# Designing a minibinder for ribosomal protein uL29

How does a small protein grip a helical surface where greasy side chains lie among arginines and lysines? It must cover the hydrocarbon while giving the charges suitable partners. That is the problem posed by large ribosomal subunit protein uL29 from Parachlamydia. Every structure and outcome here is predicted by computation, and none is measured.

Target sequence: MSKARELINQSLDELQASLSDKRKELYALVVAKKNTKKLEKPHRIPSLKKDIARLHTVIHAKTLQEQSQAV

Starting 92-residue binder: SDDPADIGFKLDQALLKNGLTSMADRLFRLFIKLMDDDDDDDGDGDFAGFSSDEEIAEELKDLLDDIEEKSDDEEIKELASKMKDYIDKIIN

Backbone model:
């Protein structure tokens, strides 16, 4: 779920759930890396960081959009 | 259990649930930086000297102290205390 255009079409609830899932996974991956210094999927950490940044941007944009509804 | 990843994520979620989004975001960033900053590659001389693991751990413990003081939620206080204990163990 890393495509910004597809993220824009999701509700705030769905986006927040996705953010929570990705943060949970990243917490687990970095602790595992610290303990063993080896990861099964070393590219997953940078990928998750990018996904989380995109989610933050889209959530912020959608939050502003919902607050500034048309008169 | 007392898995540090679970403690971090649960505290993150509890902060969000209490409207403390900025604290949750900072907790996430500092924790990831502390855990993921231990690569043995070529990060030895340039900017690595400005943010050692000890400095990052100190900032994170300061944030956890703030969280404990600011929140009335027992779960948040307990999770923050557990995370501080974990940080002390990995720095010692």
């Amino acid at each position: 779920m890393s495509k910004a255009r597809e993220l824009i079409n999701q509700s705030l609830d769905e986006l927040q759930a996705s953010l929570s899932d990705k943060r949970k996974e990243l917490y687990a991956l970095v602790v595992a890396k610290k303990n063993t210094k080896k990861l099964e999927k070393p590219h997953r950490i940078p990928s998750l960081k990018k996904d989380i940044a995109r989610l933050h941007t889209v959530i912020h944009a959608k939050t502003l959009q919902e607050q500034s509804q048309a008169v | 259990s007392d898995d540090p990843a679970d403690i971090g994520f649960k505290l993150d979620q509890a902060l969000l649930k209490n409207g403390l989004t900025s604290m949750a975001d900072r907790l996430f960033r500092l924790f990831i930086k502390l855990m993921d900053d231990d690569d043995d590659d070529d990060g030895d001389g340039d900017f690595a000297g400005f943010s050692s693991d000890e400095e990052i751990a100190e900032e994170l413990k300061d944030l956890l102290d703030d969280i404990e003081e600011k929140s009335d939620d027992e779960e948040i206080k307990e999770l923050a205390s557990k995370m501080k204990d974990y940080i002390d163990k990995i720095i010692n």

Each round makes several binder substitutions in the incumbent, the best design so far, so their individual effects can only be inferred.

## Round 1: F28H, D46Y, F47Y

What follows from a histidine in helix 2 and tyrosines in the loop?

Prediction: Predicted affinity rises, making this the incumbent. His28 gives up phenylalanine's contact with target Leu26 but hydrogen-bonds to target Tyr27. Where the old loop residues had no steady partners, Tyr46 packs against target Ala53 and His56, and Tyr47 against target Lys49. The broader interface plausibly helps.

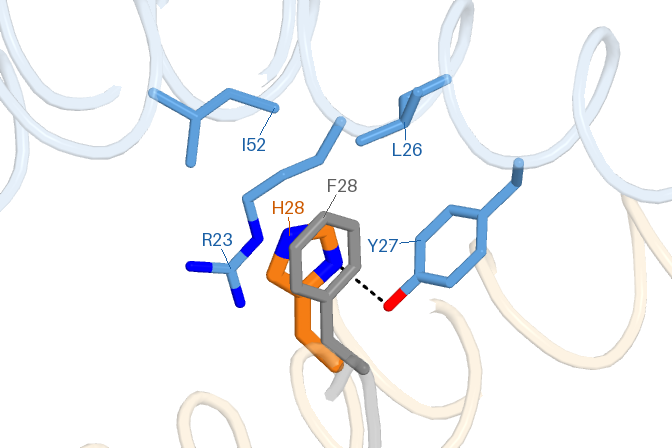
F28H beside target Arg23, Leu26, Tyr27 and Ile52, with the old side chain gray, the new orange and target residues blue. Throughout, dashed lines are the polar contacts of just the one model drawn; the text counts only contacts that most of the models share.

## Round 2: P4H, I32A, Y46A

How do a histidine in helix 1 and alanines in helix 2 and the loop fare?

Prediction: Predicted affinity falls sharply. All three positions lose their contacts, including those of Ile32 with target Leu26, Tyr27 and Val30. Alanine is probably too short to cover this hydrophobic patch.

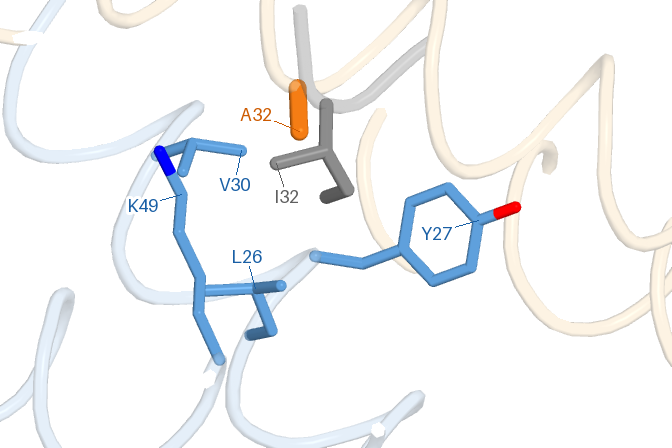
I32A with target Leu26, Tyr27, Val30 and Lys49.

## Round 3: A5V, F31L, Y47F

What do these hydrophobic substitutions do?

Prediction: The variant's predicted affinity is much lower. Val5 keeps alanine's partners, but Leu31 loses target Val31, and Phe47, lacking the hydroxyl, leaves target Lys49. Binder Asp12 also loses its hydrogen bond to target Tyr27.

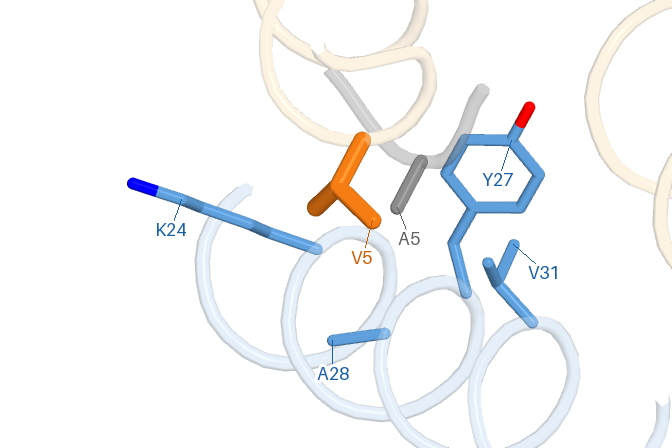
A5V with target Lys24, Tyr27, Ala28 and Val31.

## Round 4: I32V, D36G, Y46M

What comes of shortening two side chains and replacing a ring with methionine?

Prediction: Predicted affinity falls. Val32 reaches only target Leu26, and Gly36 forfeits the salt bridges to target Lys33 and Lys49. Met46 keeps tyrosine's partners, so the other substitutions are likelier causes.

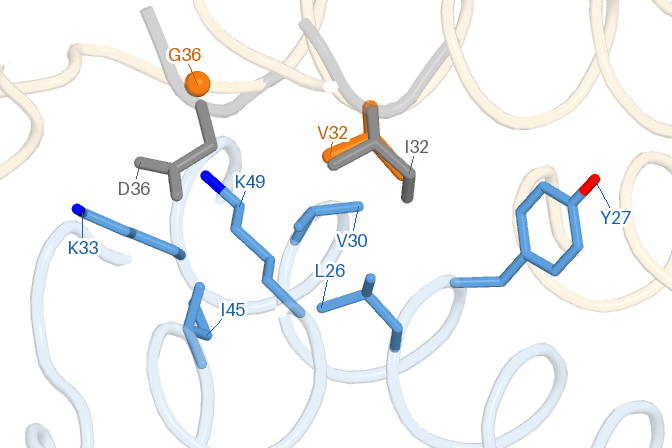
I32V and D36G near target Leu26, Tyr27, Val30, Lys33 and Lys49.

## Round 5: P4V, F9I, H28L

How do branched side chains serve in helices 1 and 2?

Prediction: They give lower predicted affinity. Val4 still touches target Val31, but Ile9 loses target Ser20. Leu28 trades target Ile52 for Leu26 and cannot hydrogen-bond to target Tyr27.

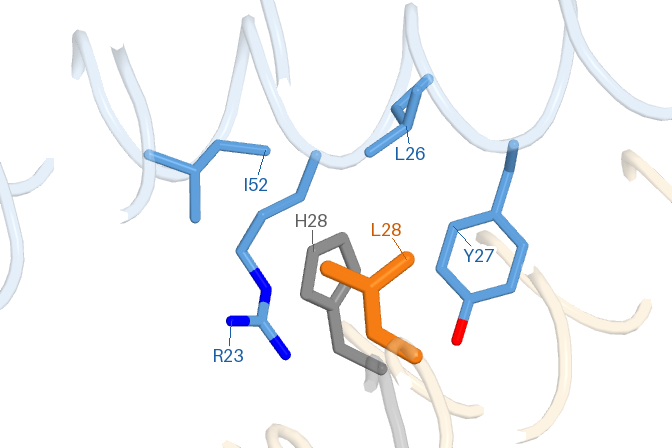
H28L with target Arg23, Leu26, Tyr27 and Ile52.

## Round 6: H28Y, F31Y, I32L

What happens when helix 2 takes tyrosines and a leucine?

Prediction: Predicted affinity falls steeply. Tyr28 and Leu32 both lose target Tyr27, while Tyr31 loses target Val31. Binder Asp12's hydrogen bond goes too, suggesting a poorer fit around the target's ring.

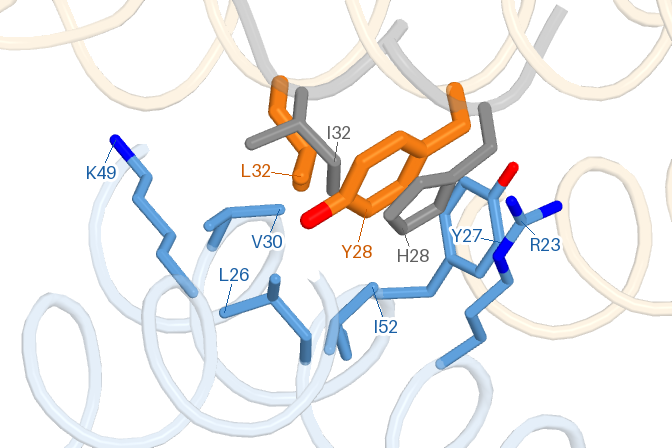
H28Y and I32L near target Arg23, Leu26, Tyr27, Val30 and Ile52.

## Round 7: A5L, D12K, F31V

What is the effect of resizing hydrophobic residues and reversing a charge in helix 1?

Prediction: Predicted affinity is far lower, and no reliable pose emerges, so the new contacts are unknown. Lysine replaces the aspartate paired with target Arg23, making repulsion one possible cause.

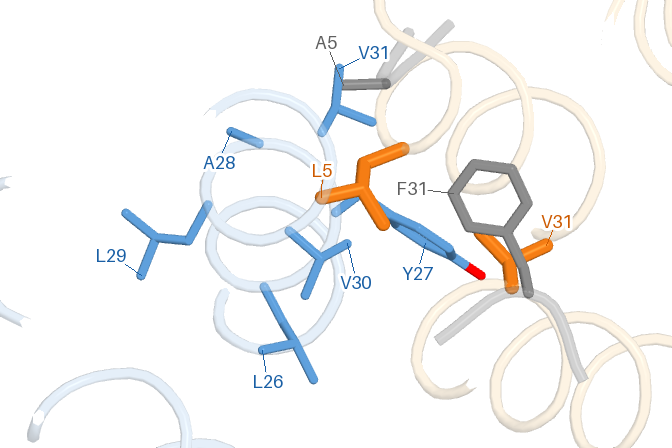
A5L and F31V, overlaid on the earlier design's pose, near target Tyr27, Ala28, Val30 and Val31.

## Round 8: F31E, M35F, Y86K

What if helix 2 moves a ring and gains an acid, while helix 4 gains a lysine?

Prediction: A large fall in predicted affinity follows. Glu31 hydrogen-bonds to target Tyr27 but loses target Val31, and binder Asp12 lets go of that tyrosine. Phe35 trades target Lys34 for Val31, and Lys86 has no steady partner. A charge probably suits this greasy patch poorly.

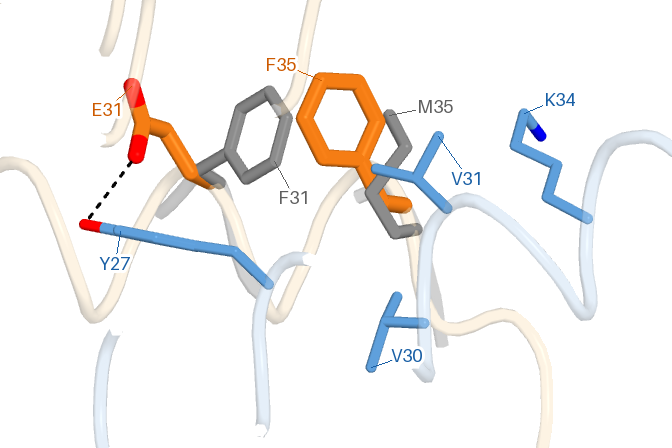
M35F and F31E with target Tyr27, Val30, Val31 and Lys34.

## Round 9: G8A, A24S, L30T

What do a methyl in helix 1 and hydroxyls in helix 2 bring?

Prediction: Predicted affinity is higher, and this becomes the incumbent. Ala8 packs against target Tyr27 and Ser24 hydrogen-bonds to target Arg23, partners their predecessors only grazed. Alanine also favors helices more than glycine does. Position 30 remains without steady contact.

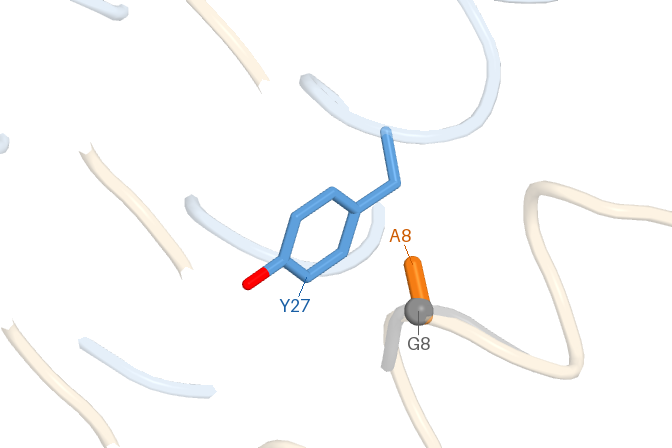
G8A beside target Tyr27.

## Round 10: D25H, D38Y, Y46T

How does the binder respond to rings replacing acids, plus a loop threonine?

Prediction: Its predicted affinity falls. His25 hydrogen-bonds to target Arg23 and His56, but the salt bridge to that arginine is gone, as is Asp38's to target Lys33. Thr46 loses tyrosine's packing against target Ile52, Ala53 and His56.

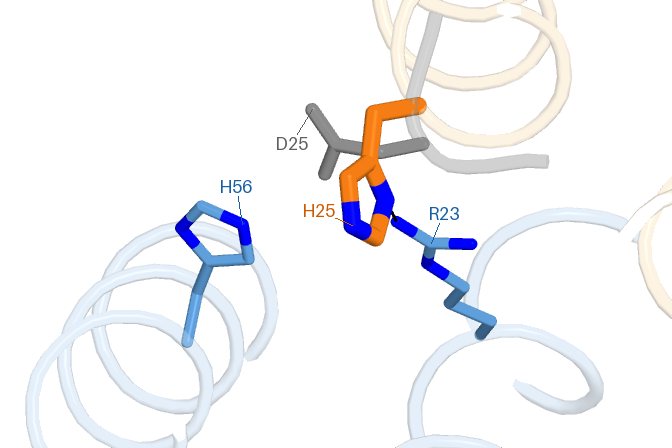
D25H with target Arg23 and His56.

## Round 11: D6S, D53E, I87V

What comes of substituting residues without steady target contacts?

Prediction: Predicted affinity is about the same, and the incumbent stays. The longer Glu53, in helix 3, forms a salt bridge with target Lys34 to no evident benefit. Ser6 and Val87 remain uninvolved.

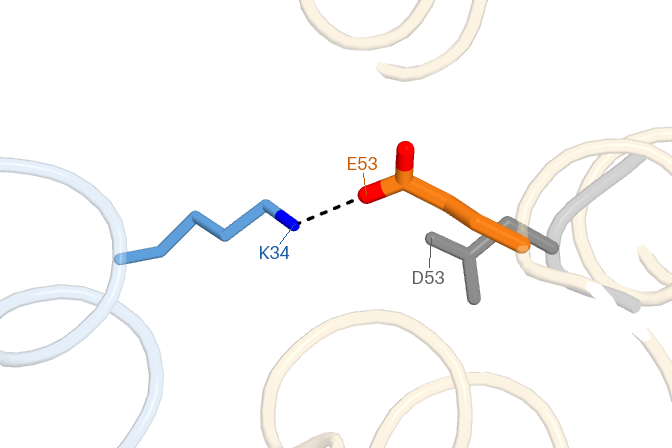
D53E with target Lys34.

## Round 12: M35F, D38E, Y46Q

How does a helix 2 ring combine with a longer acid and an amide in the loop?

Prediction: Predicted affinity comes out lower. Phe35 keeps methionine's partners and Glu38 still pairs with target Lys33. Gln46 only brushes target Lys49 and Ala53, pointing to lost tyrosine packing as a cost.

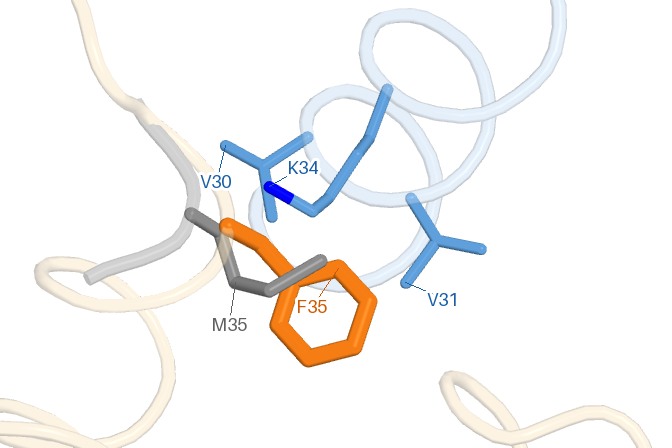
M35F with target Val30, Val31 and Lys34.

## Round 13: D12T, I32L, Y86E

What if an acid leaves helix 1, another enters helix 4, and isoleucine becomes leucine?

Prediction: Predicted affinity falls a long way. Leu32 keeps isoleucine's partners, and Glu86 makes no steady contact. Thr12 still packs but loses the salt bridge to target Arg23 and the hydrogen bond to target Tyr27. The binder's loop tyrosines also lose contacts.

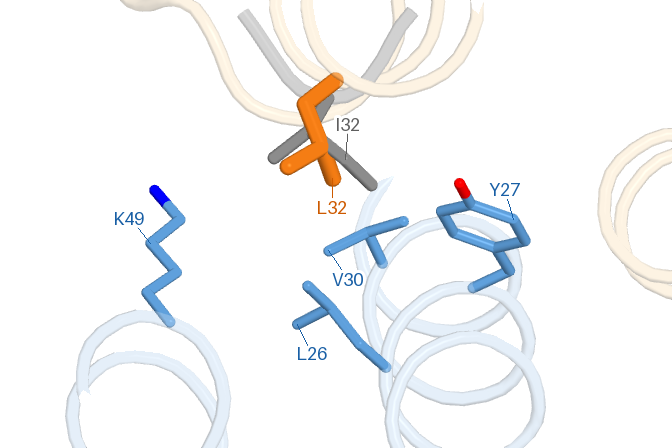
I32L with target Leu26, Tyr27, Val30 and Lys49.

## Round 14: S24L, Y46A, I90Y

What results from adding bulk to helices 2 and 4 while trimming the loop?

Prediction: The result is lower predicted affinity. Leu24 packs against target Arg23 in place of hydrogen-bonding, and binder Asp25 loses its salt bridge there. Neither Ala46 nor Tyr90 holds a contact.

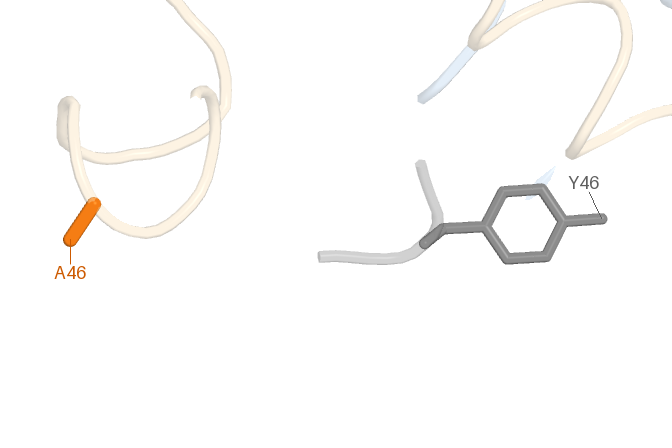
Y46A, with the old binder overlaid on the new pose and no target residue near enough to draw.

## Round 15: D12N, L16M, Y47Q

How do amides and a methionine perform?

Prediction: Predicted affinity is much lower. Asn12 keeps the hydrogen bond to target Tyr27 but cannot form a salt bridge with target Arg23, suggesting that charge matters. Met16, like leucine, only skims the surface. Gln47 leaves target Lys49, and binder Tyr46 loses contacts too.

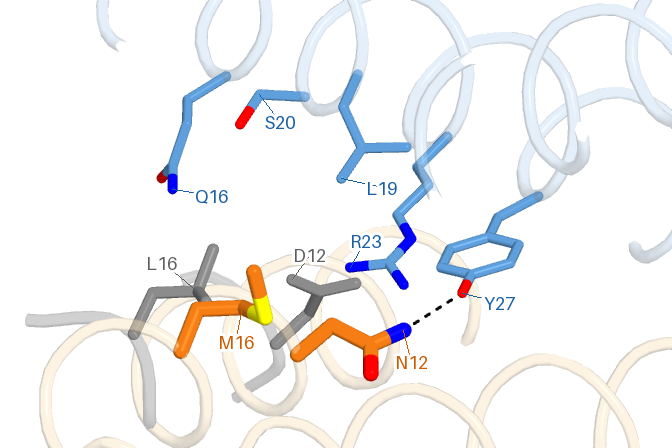
D12N and L16M near target Gln16, Ser20, Arg23 and Tyr27.

## Round 16: F9Y, I32K, Y47H

What happens with altered rings and a lysine in helix 2?

Prediction: Predicted affinity falls heavily. Lys32 abandons target Tyr27 and Val30 and lies near target Lys49, where like charges probably repel. Tyr9 loses target Tyr27, and His47 loses target Lys49.

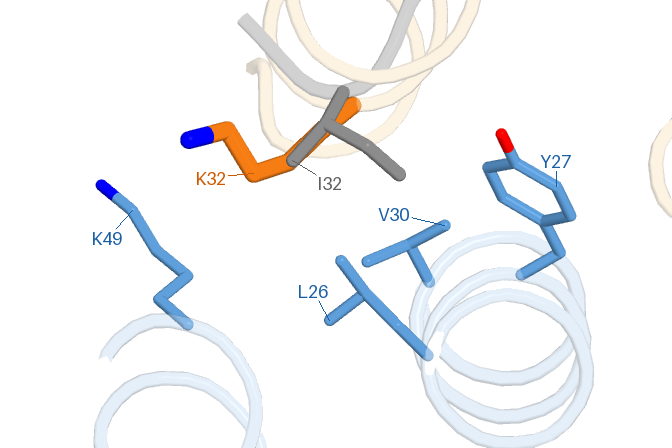
I32K with target Leu26, Tyr27, Val30 and Lys49.

## Round 17: M35I, D42N, D53E

What do these conservative substitutions change?

Prediction: Predicted affinity holds roughly level, leaving the incumbent in place. Ile35 keeps target Val30 and Lys34 but loses Val31. Neither Asn42 nor Glu53 has a steady partner, so Glu53's earlier salt bridge looks unreliable.

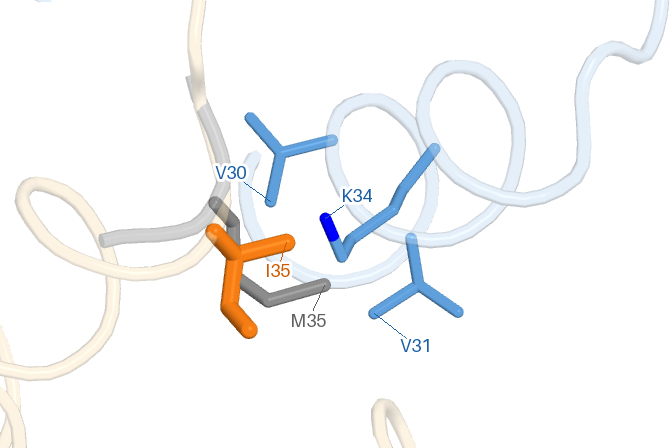
M35I with target Val30, Val31 and Lys34.

## What the target asks of a binder

The best design comes from round 9 and carries F28H, D46Y, F47Y, G8A, A24S and L30T. Its predicted affinity is higher than the starting binder's, and its interface is modelled with confidence.

Final sequence: SDDPADIAFKLDQALLKNGLTSMSDRLHRTFIKLMDDDDDDDGDGYYAGFSSDEEIAEELKDLLDDIEEKSDDEEIKELASKMKDYIDKIIN

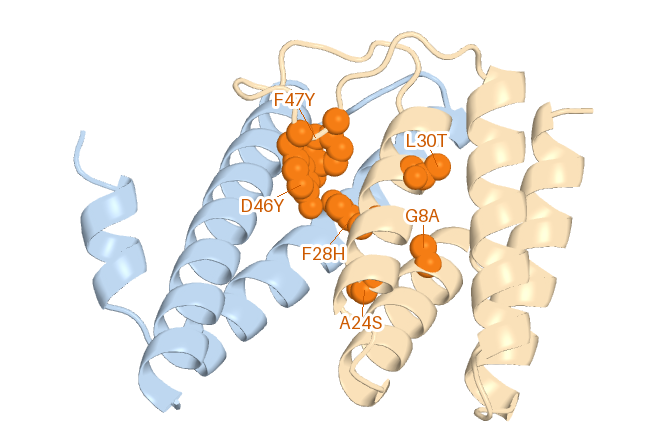
The final complex, with the target pale blue, the binder pale orange and side chains that differ from the start as orange spheres.

The predictions favor enclosing target Tyr27 and the neighboring Leu26, Val30 and Val31. The binder does this with small Ala5 and Ala8, aromatic Phe9 and Phe31, branched Ile32 and hydrophobic Met35, where isoleucine also appears tolerated. Binder His28 combines packing with a hydrogen bond to that tyrosine.

Around this patch, the predictions favor acids facing bases. Binder Asp12 and Asp25, assisted by Ser24, meet target Arg23, while binder Asp36 and Asp38 serve target Lys33, with Asp36 also reaching Lys49. The binder's loop tyrosines, Tyr46 and Tyr47, extend the packing to target Lys49, Ile52, Ala53 and His56.

Although no substitution is tested alone, the predictions argue against removing the charge at binder position 12, shrinking or charging positions 31 and 32, and replacing the loop tyrosines.